Reading a nanobody interface on a DUF503 protein

The target is a DUF503 domain-containing protein from Bacillota, or possibly one domain of it. The site spans a helix, carrying both charged residues and leucines, and the strands beside it.

Target sequence: MYVGCLIVDFHIPATASLKDKRSIVKSNIQRAQQRFNASIVELADHDLWRRATIGAAACGAEPGQIEGQLRALLSFLEADPRWEALRVDFTWR

Starting nanobody: QVQLQQSGGGLVQAGGSLRLSCAASGRTSSFYSTGWFRQAPGKEREFVGGINGLDGSTTYADSVRGRFTISRDDAKATVYLQMNSLKPEDTAVYYCATRVPSRGLSDESKYRIWGQGTQVTVSS

Co-folded model of the target and the binder:
């Protein structure tokens, strides 16, 4: 069994309020949870309100399928123009 | 962290072909998009083409469309630039670079990690 973990740092533009940040993060996580068989959570980053860190984990029998699923997840999150990925980290567990 | 190692390049006659390689290291390299840029002497660096790391789609500058092809080998974490029908105006130092996947691949300012560059010279 393989477990893949994806951590993505997003930037939310300066024109967004803290309320806007919460809405962007919450809606993206909820929609992604409805579409993907993965554990998806916001990781805490309370020092930078213009940043959001998203963690996702997926398990399976084949590493290529896990990577494909997490690529599709990242593509889905990236489609929202209200934020932009700054960094992507992937690790096997 | 991603690191890029370029290989290929050299001298070729007009009409000839050459393949450049851009090998990435690091655990997240397969998620990143790769762009190719080139800089001729006395000119600004310009976008040649790129490949989106998430869906594999490619984009090309008009000056090379139909002549250059970008492909990747995920097992080797390597992106290739196949250059066919080369012209003397293709003479330049070619760079590969990576960025996080996002909208648009031609924006040079979004590329964080760059290869060392390789010279391509096309003789008449």
């Amino acid at each position: 069994m393989y477990v893949g973990c994806l951590i993505v740092d997003f930037h939310i533009p300066a024109t967004a309020s803290l309320k806007d940040k919460r809405s962007i993060v919450k809606s993206n996580i909820q929609r992604a949870q409805q579409r993907f068989n993965a554990s998806i959570v916001e990781l805490a980053d309370h020092d930078l309100w213009r940043r959001a860190t998203i963690g996702a984990a997926a398990c399976g029998a084949e590493p290529g399928q896990i990577e494909g699923q997490l690529r599709a997840l990242l593509s889905f999150l990236e489609a929202d123009p209200r934020w932009e990925a700054l960094r992507v980290d992937f690790t096997w567990r | 962290q991603v690191q890029l190692q370029q290989s290929g390049g050299g001298l070729v006659q007009a009409g000839g072909s050459l393949r450049l390689s851009c090998a990435a290291s690091g655990r997240t390299s397969s998620f990143y998009s790769t762009g190719w840029f080139r800089q001729a002497p006395g000119k600004e660096r310009e976008f040649v083409g790129g490949i989106n790391g998430l869906d594999g789609s490619t984009t090309y500058a008009d000056s090379v469309r139909g002549r250059f092809t970008i492909s990747r080998d995920d097992a080797k974490a390597t992106v290739y630039l196949q250059m066919n029908s080369l012209k003397p105006e293709d003479t330049a130092v070619y760079y590969c670079a990576t960025r996080v996947p996002s909208r648009g691949l031609s924006d040079e300012s979004k590329y964080r990690i760059w290869g060392q560059g390789t010279q391509v010279t096309v003789s008449s």

Every structure and binding outcome here is a computational prediction, not a measurement. Numbering runs sequentially along each chain, following no antibody scheme. Each round makes swaps in the nanobody and compares the variant with the parent, the best design so far.

1. Claim: alanine in place of Ser30 and leucine in place of Tyr32, both in CDR1, make a better binder. Agree or disagree? Result: Agree; predicted binding is far better, and this becomes the parent. Ala30 loses serine's side-chain hydrogen bond to target Arg71 but keeps the backbone one. Leu32 only grazes target Val88, whose backbone the tyrosine hydrogen-bonded. Meanwhile, binder Arg27 gains a salt bridge to target Glu67, and binder Thr28 a hydrogen bond to target Phe90's backbone. The loop may settle better, though neither swap can be credited alone.

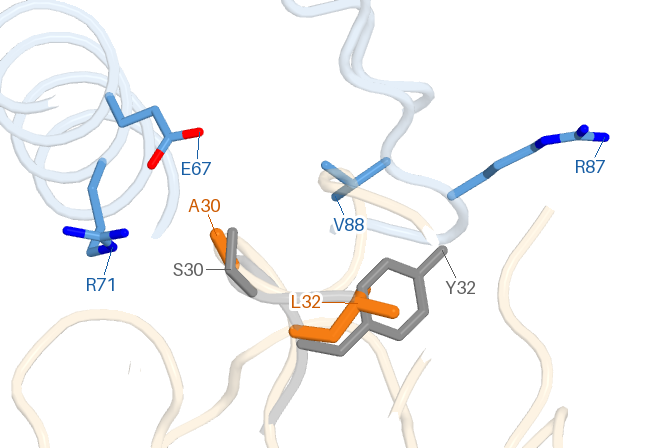
Ala30 and Leu32 near target Glu67, Arg71 and Val88, with old side chains gray, new ones orange and target residues blue. Throughout, dashed lines are the polar contacts of just the one model drawn; the text goes by what most predictions agree on, which may be fewer bonds.

2. With leucine in place of Val100 and arginine in place of Lys110, both in CDR3, is the binder stronger? Result: No, it is predicted to be much weaker. Arg110 preserves the salt bridge to target Glu84. Leu100 still rests on target Leu86, Arg87 and Val88 but loses Ala85, and binder Arg72 approaches the like-charged target Arg71. Compact valine may fit the strand better.

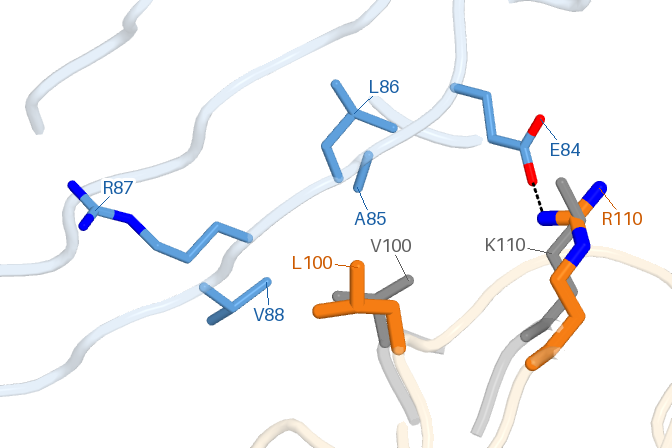
Leu100 and Arg110 with target Glu84 through Val88.

3. Are glutamine in place of Phe31 (CDR1) and tyrosine in place of Leu54 (CDR2) tolerated without loss of affinity? Result: No, predicted affinity falls sharply. In the parent, Phe31 nestles among target Leu6, Glu67, Leu70, Arg71, Leu74 and Phe90, while Leu54 lies against target Arg71, Leu74 and Ser75. The variant cannot be placed reliably; polar glutamine plausibly suits that largely hydrophobic patch poorly.

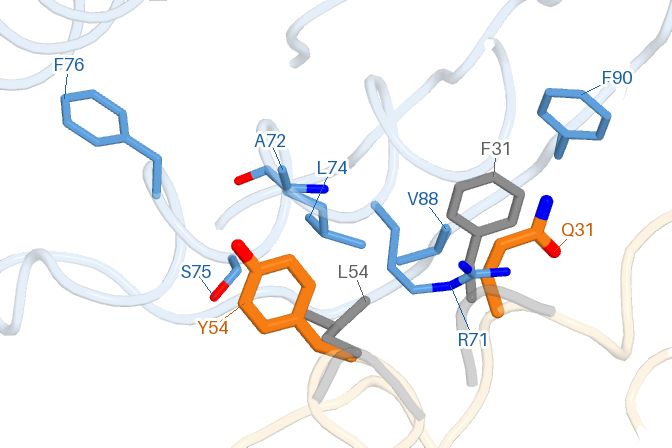
Gln31 and Tyr54, overlaid on the parent's pose, near target Arg71, Leu74 and Phe90.

4. Would leucine in place of Phe31 and tyrosine in place of Gly53 (CDR2) be a step backward? Result: Yes, modelled binding worsens greatly. The nanobody takes a different pose, with neither new residue in steady contact. Leucine may underfill the ring's space, or tyrosine may crowd the spot where glycine skimmed target Arg71.

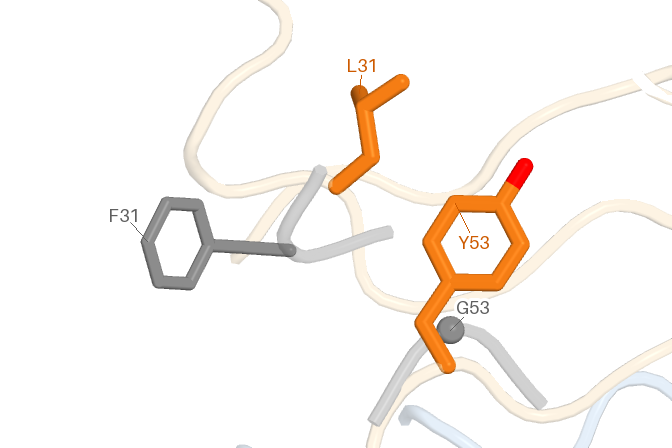
Leu31 and Tyr53, with the parent overlaid on the new pose and no target residue near enough to draw.

5. Claim: alanine in place of Leu54 and valine in place of Pro101 (CDR3) improve the binder. Agree or disagree? Result: Disagree; it is expected to bind far worse. Val101 packs against target Leu74 and Ser75, but Ala54 leaves Leu74 and only brushes Arg71 and Ser75. Binder Thr28 and Ala30 also lose their hydrogen bonds. The new packing apparently cannot offset these losses.

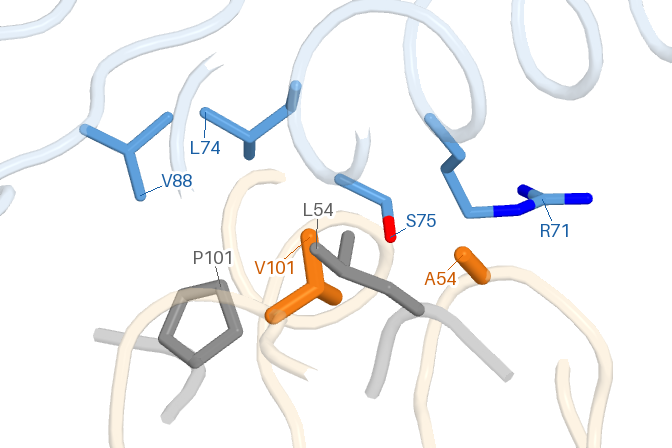
Ala54 and Val101 near target Arg71, Leu74 and Ser75.

6. Do serine in place of Phe31 and isoleucine in place of Leu54 give a stronger binder? Result: No, a far weaker one by prediction. No dependable pose emerges. Serine is probably too small and polar to replace the ring, while isoleucine, branching nearer the backbone, may meet the target helix differently.

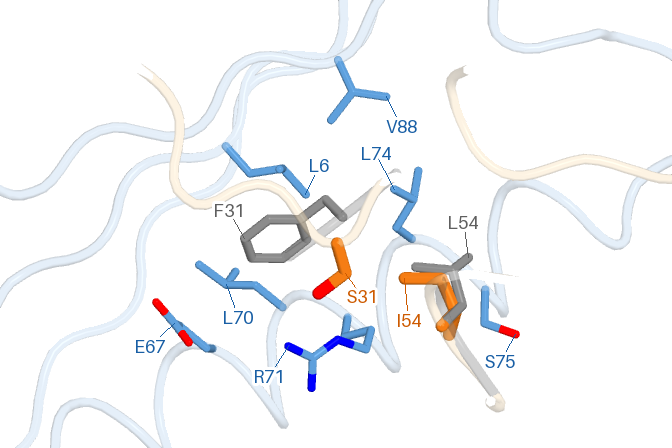
Ser31 and Ile54, overlaid on the parent's pose, near target Leu70, Arg71 and Leu74.

7. Are alanine in place of Arg27 (CDR1) and glutamine in place of Arg103 (CDR3) tolerated without loss of affinity? Result: Yes, predicted affinity even improves, and this becomes the parent. Ala27 still touches target Phe90, shedding both the salt bridge to Glu67 and a like-charge encounter with Arg71. Position 103 has no stable contact before or after. Binder Asp74 no longer lies near target Glu67, although binder Arg72 nears target Arg71. Less repulsion overall could explain the gain, but the swaps are not tested separately.

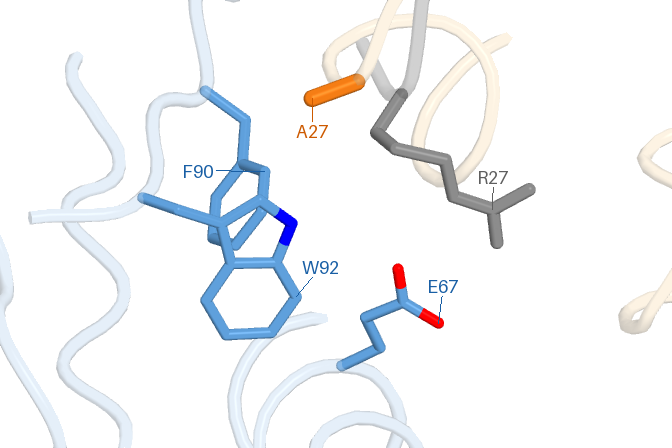
Ala27 beside target Glu67, Phe90 and Trp92.

8. Would methionine in place of Leu54 and leucine in place of Val100 set the binder back? Result: Yes, computed binding is much worse. The parent's packing on the target helix and on Ala85 through Arg87 gives way to an uncertain pose. Both replacements are hydrophobic, suggesting that shape matters too.

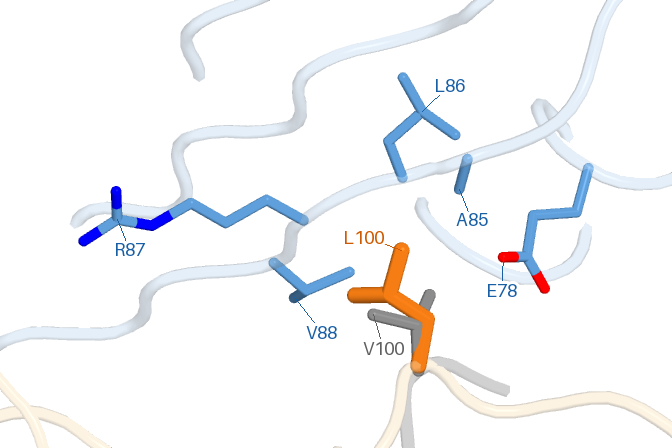
Leu100 near target Ala85 through Val88.

9. Claim: aspartate in place of Gly53 and tryptophan in place of Val100 yield a better binder. Agree or disagree? Result: Disagree; the prediction is far worse. Aspartate could in principle pair with target Arg71, but no trustworthy pose appears. Position 53 may lack room, or tryptophan may overfill valine's place on the strand.

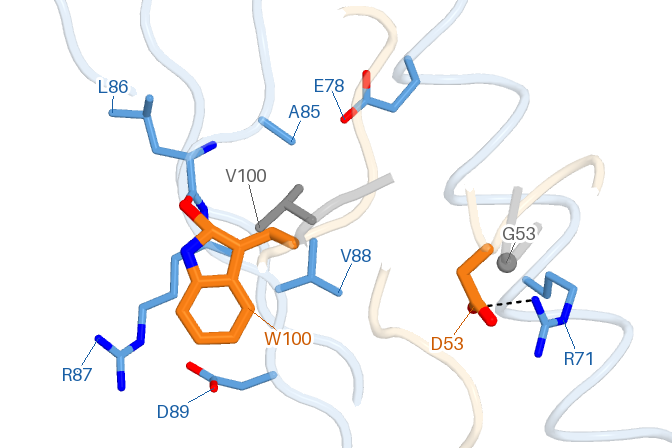
Asp53 and Trp100 near target Arg71, Leu86 and Arg87.

10. With valine in place of Leu54 and leucine in place of Ser102 (CDR3), is binding stronger? Result: No, it is modelled as much weaker. The binding mode becomes unclear. Valine may fall short of the helix, and leucine puts hydrophobic bulk where serine lightly touched the acidic target Glu78.

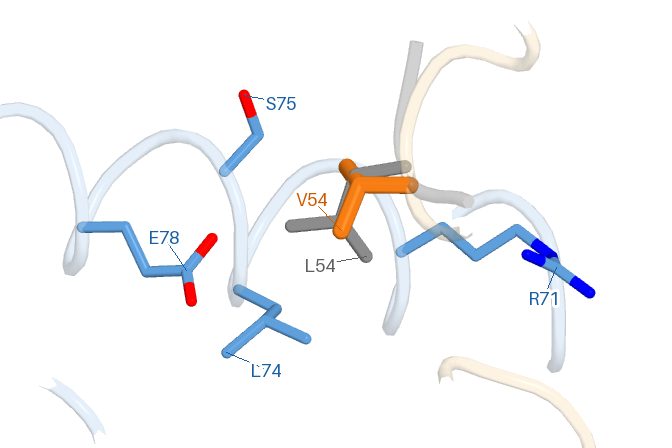
Val54 near target Arg71, Leu74 and Ser75.

11. Can the binder take leucine in place of Ala30 and glycine in place of Ser102 without losing affinity? Result: No, expected affinity drops steeply. Leu30 keeps the backbone hydrogen bond to target Arg71 and adds packing on Glu67, while Gly102 grazes target Glu78 as serine did. These contacts do not explain the drop.

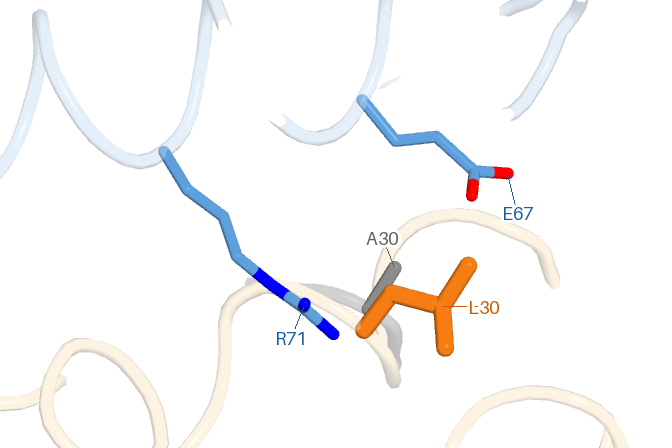
Leu30 beside target Glu67 and Arg71.

12. Would isoleucine in place of Phe31 and phenylalanine in place of Leu54 be a step backward? Result: Yes, a large one in predicted binding. The variant has no well-defined pose. Both positions stay hydrophobic, so the parent's arrangement, with the ring at 31 and the aliphatic chain at 54, seems to matter.

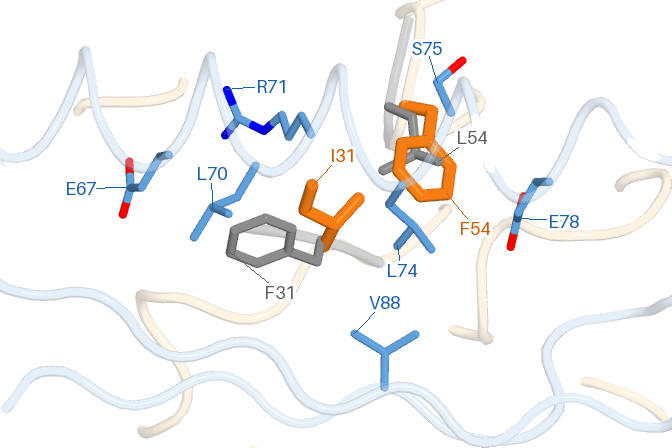
Ile31 and Phe54, overlaid on the parent's pose, near target Leu70, Arg71 and Leu74.

13. Claim: histidine in place of Leu54 and tyrosine in place of Ser102 improve binding. Agree or disagree? Result: Disagree; computed binding is far poorer. No convincing placement is found. Histidine may cover target Leu74 less well than leucine, and tyrosine may be too large beside target Glu78.

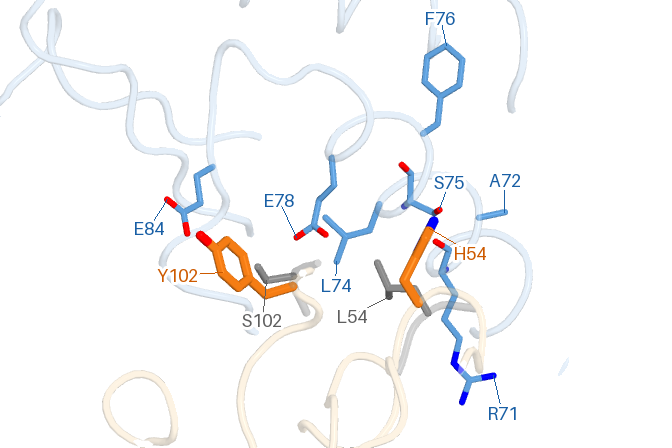
His54 and Tyr102, overlaid on the parent's pose, near target Leu74, Ser75 and Glu78.

14. Do tyrosine in place of Ala30 and leucine in place of Phe31 make a stronger binder? Result: No, the model makes it much weaker. The pose is unresolved. A ring at 30, where the parent's backbone bonds to target Arg71, apparently cannot stand in for one at 31.

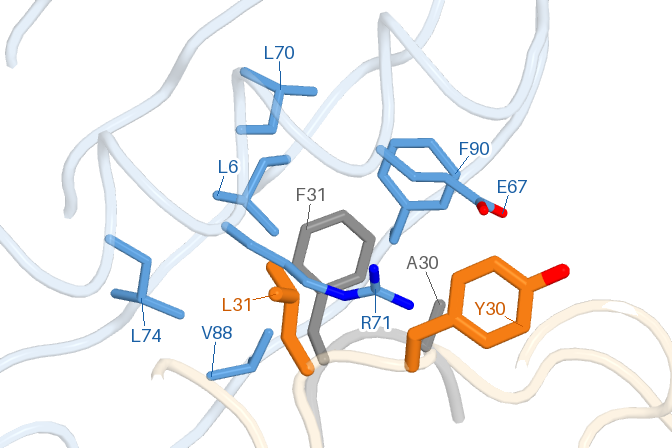
Tyr30 and Leu31, overlaid on the parent's pose, near target Glu67, Arg71 and Phe90.

15. Are valine in place of Thr28 (CDR1) and phenylalanine in place of Leu54 tolerated? Result: No, much predicted affinity is lost. The complex cannot be modelled with confidence. Valine resembles threonine in shape but lacks a hydroxyl to bond with target Phe90's backbone; the ring at 54 may also be responsible.

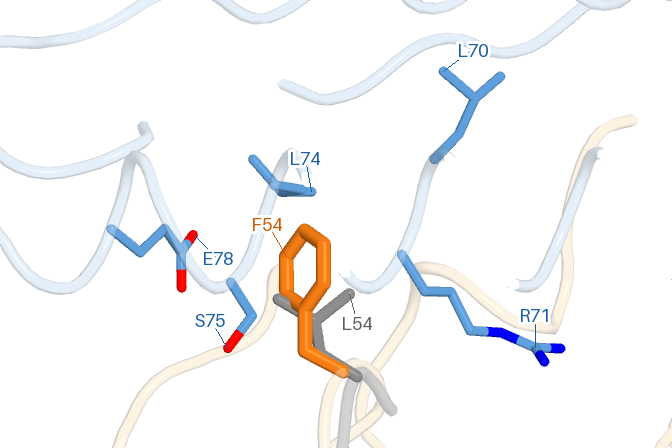
Phe54, overlaid on the parent's pose, near target Arg71, Leu74 and Ser75.

16. Would leucine in place of Ala27 and tyrosine in place of Leu54 be a setback? Result: Yes, expected binding worsens severely. No firm pose is found. Position 27 has already held a long arginine beside target Phe90, so tyrosine's fit against the helix is the likelier, though unproven, cause.

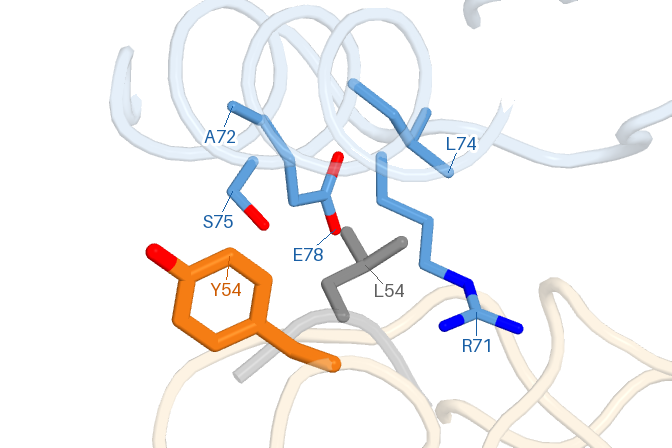
Tyr54 near target Arg71, Leu74 and Ser75.

17. Claim: serine in place of Phe31 and leucine in place of Gly53 give a better binder. Agree or disagree? Result: Disagree; predicted binding is far worse. The variant's position is uncertain. Serine presumably leaves the hydrophobic patch uncovered, while leucine may crowd target Arg71.

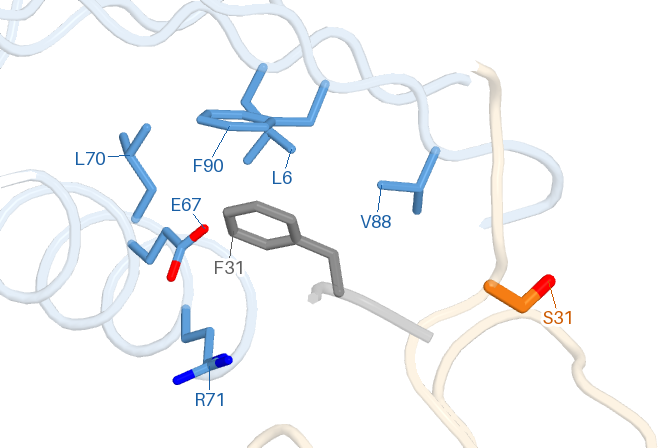
Ser31 and Leu53, overlaid on the parent's pose, near target Leu70, Arg71 and Phe90.

The best design comes from round 7 and carries Ala27, Ala30, Leu32 and Gln103. It has a confidently modelled interface and is predicted to bind far better than the start.

Final nanobody: QVQLQQSGGGLVQAGGSLRLSCAASGATSAFLSTGWFRQAPGKEREFVGGINGLDGSTTYADSVRGRFTISRDDAKATVYLQMNSLKPEDTAVYYCATRVPSQGLSDESKYRIWGQGTQVTVSS

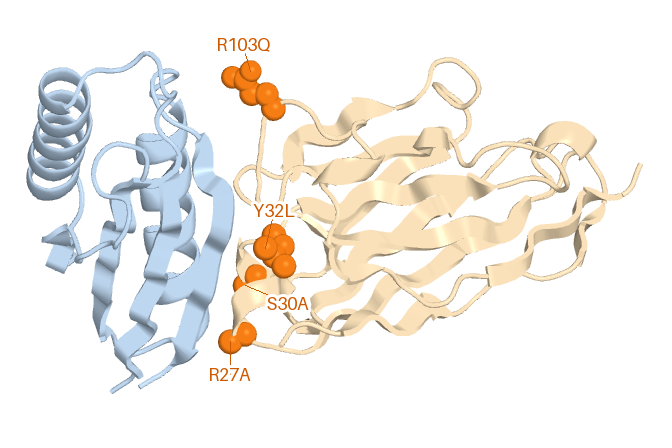
The final complex, target pale blue and nanobody pale orange, with side chains that differ from the start as orange spheres.

Against this target, the predictions favor three hydrophobic anchors on the binder: phenylalanine at 31 among target Leu6, Leu70, Val88 and Phe90; leucine at 54 against target Arg71, Leu74 and Ser75; and valine at 100 along target Ala85 through Arg87. Around these, binder Thr28 hydrogen-bonds to target Phe90's backbone, while target Arg71 meets the backbone of binder Ala30 and forms a salt bridge with framework Asp74.

The predictions also favor alanine at 27 and 30 and glycine at 53. They argue against bulk at 53, larger side chains at 100 and replacing either Phe31 or Leu54, even with another hydrophobic residue. Because swaps always come in pairs, each preference remains an inference.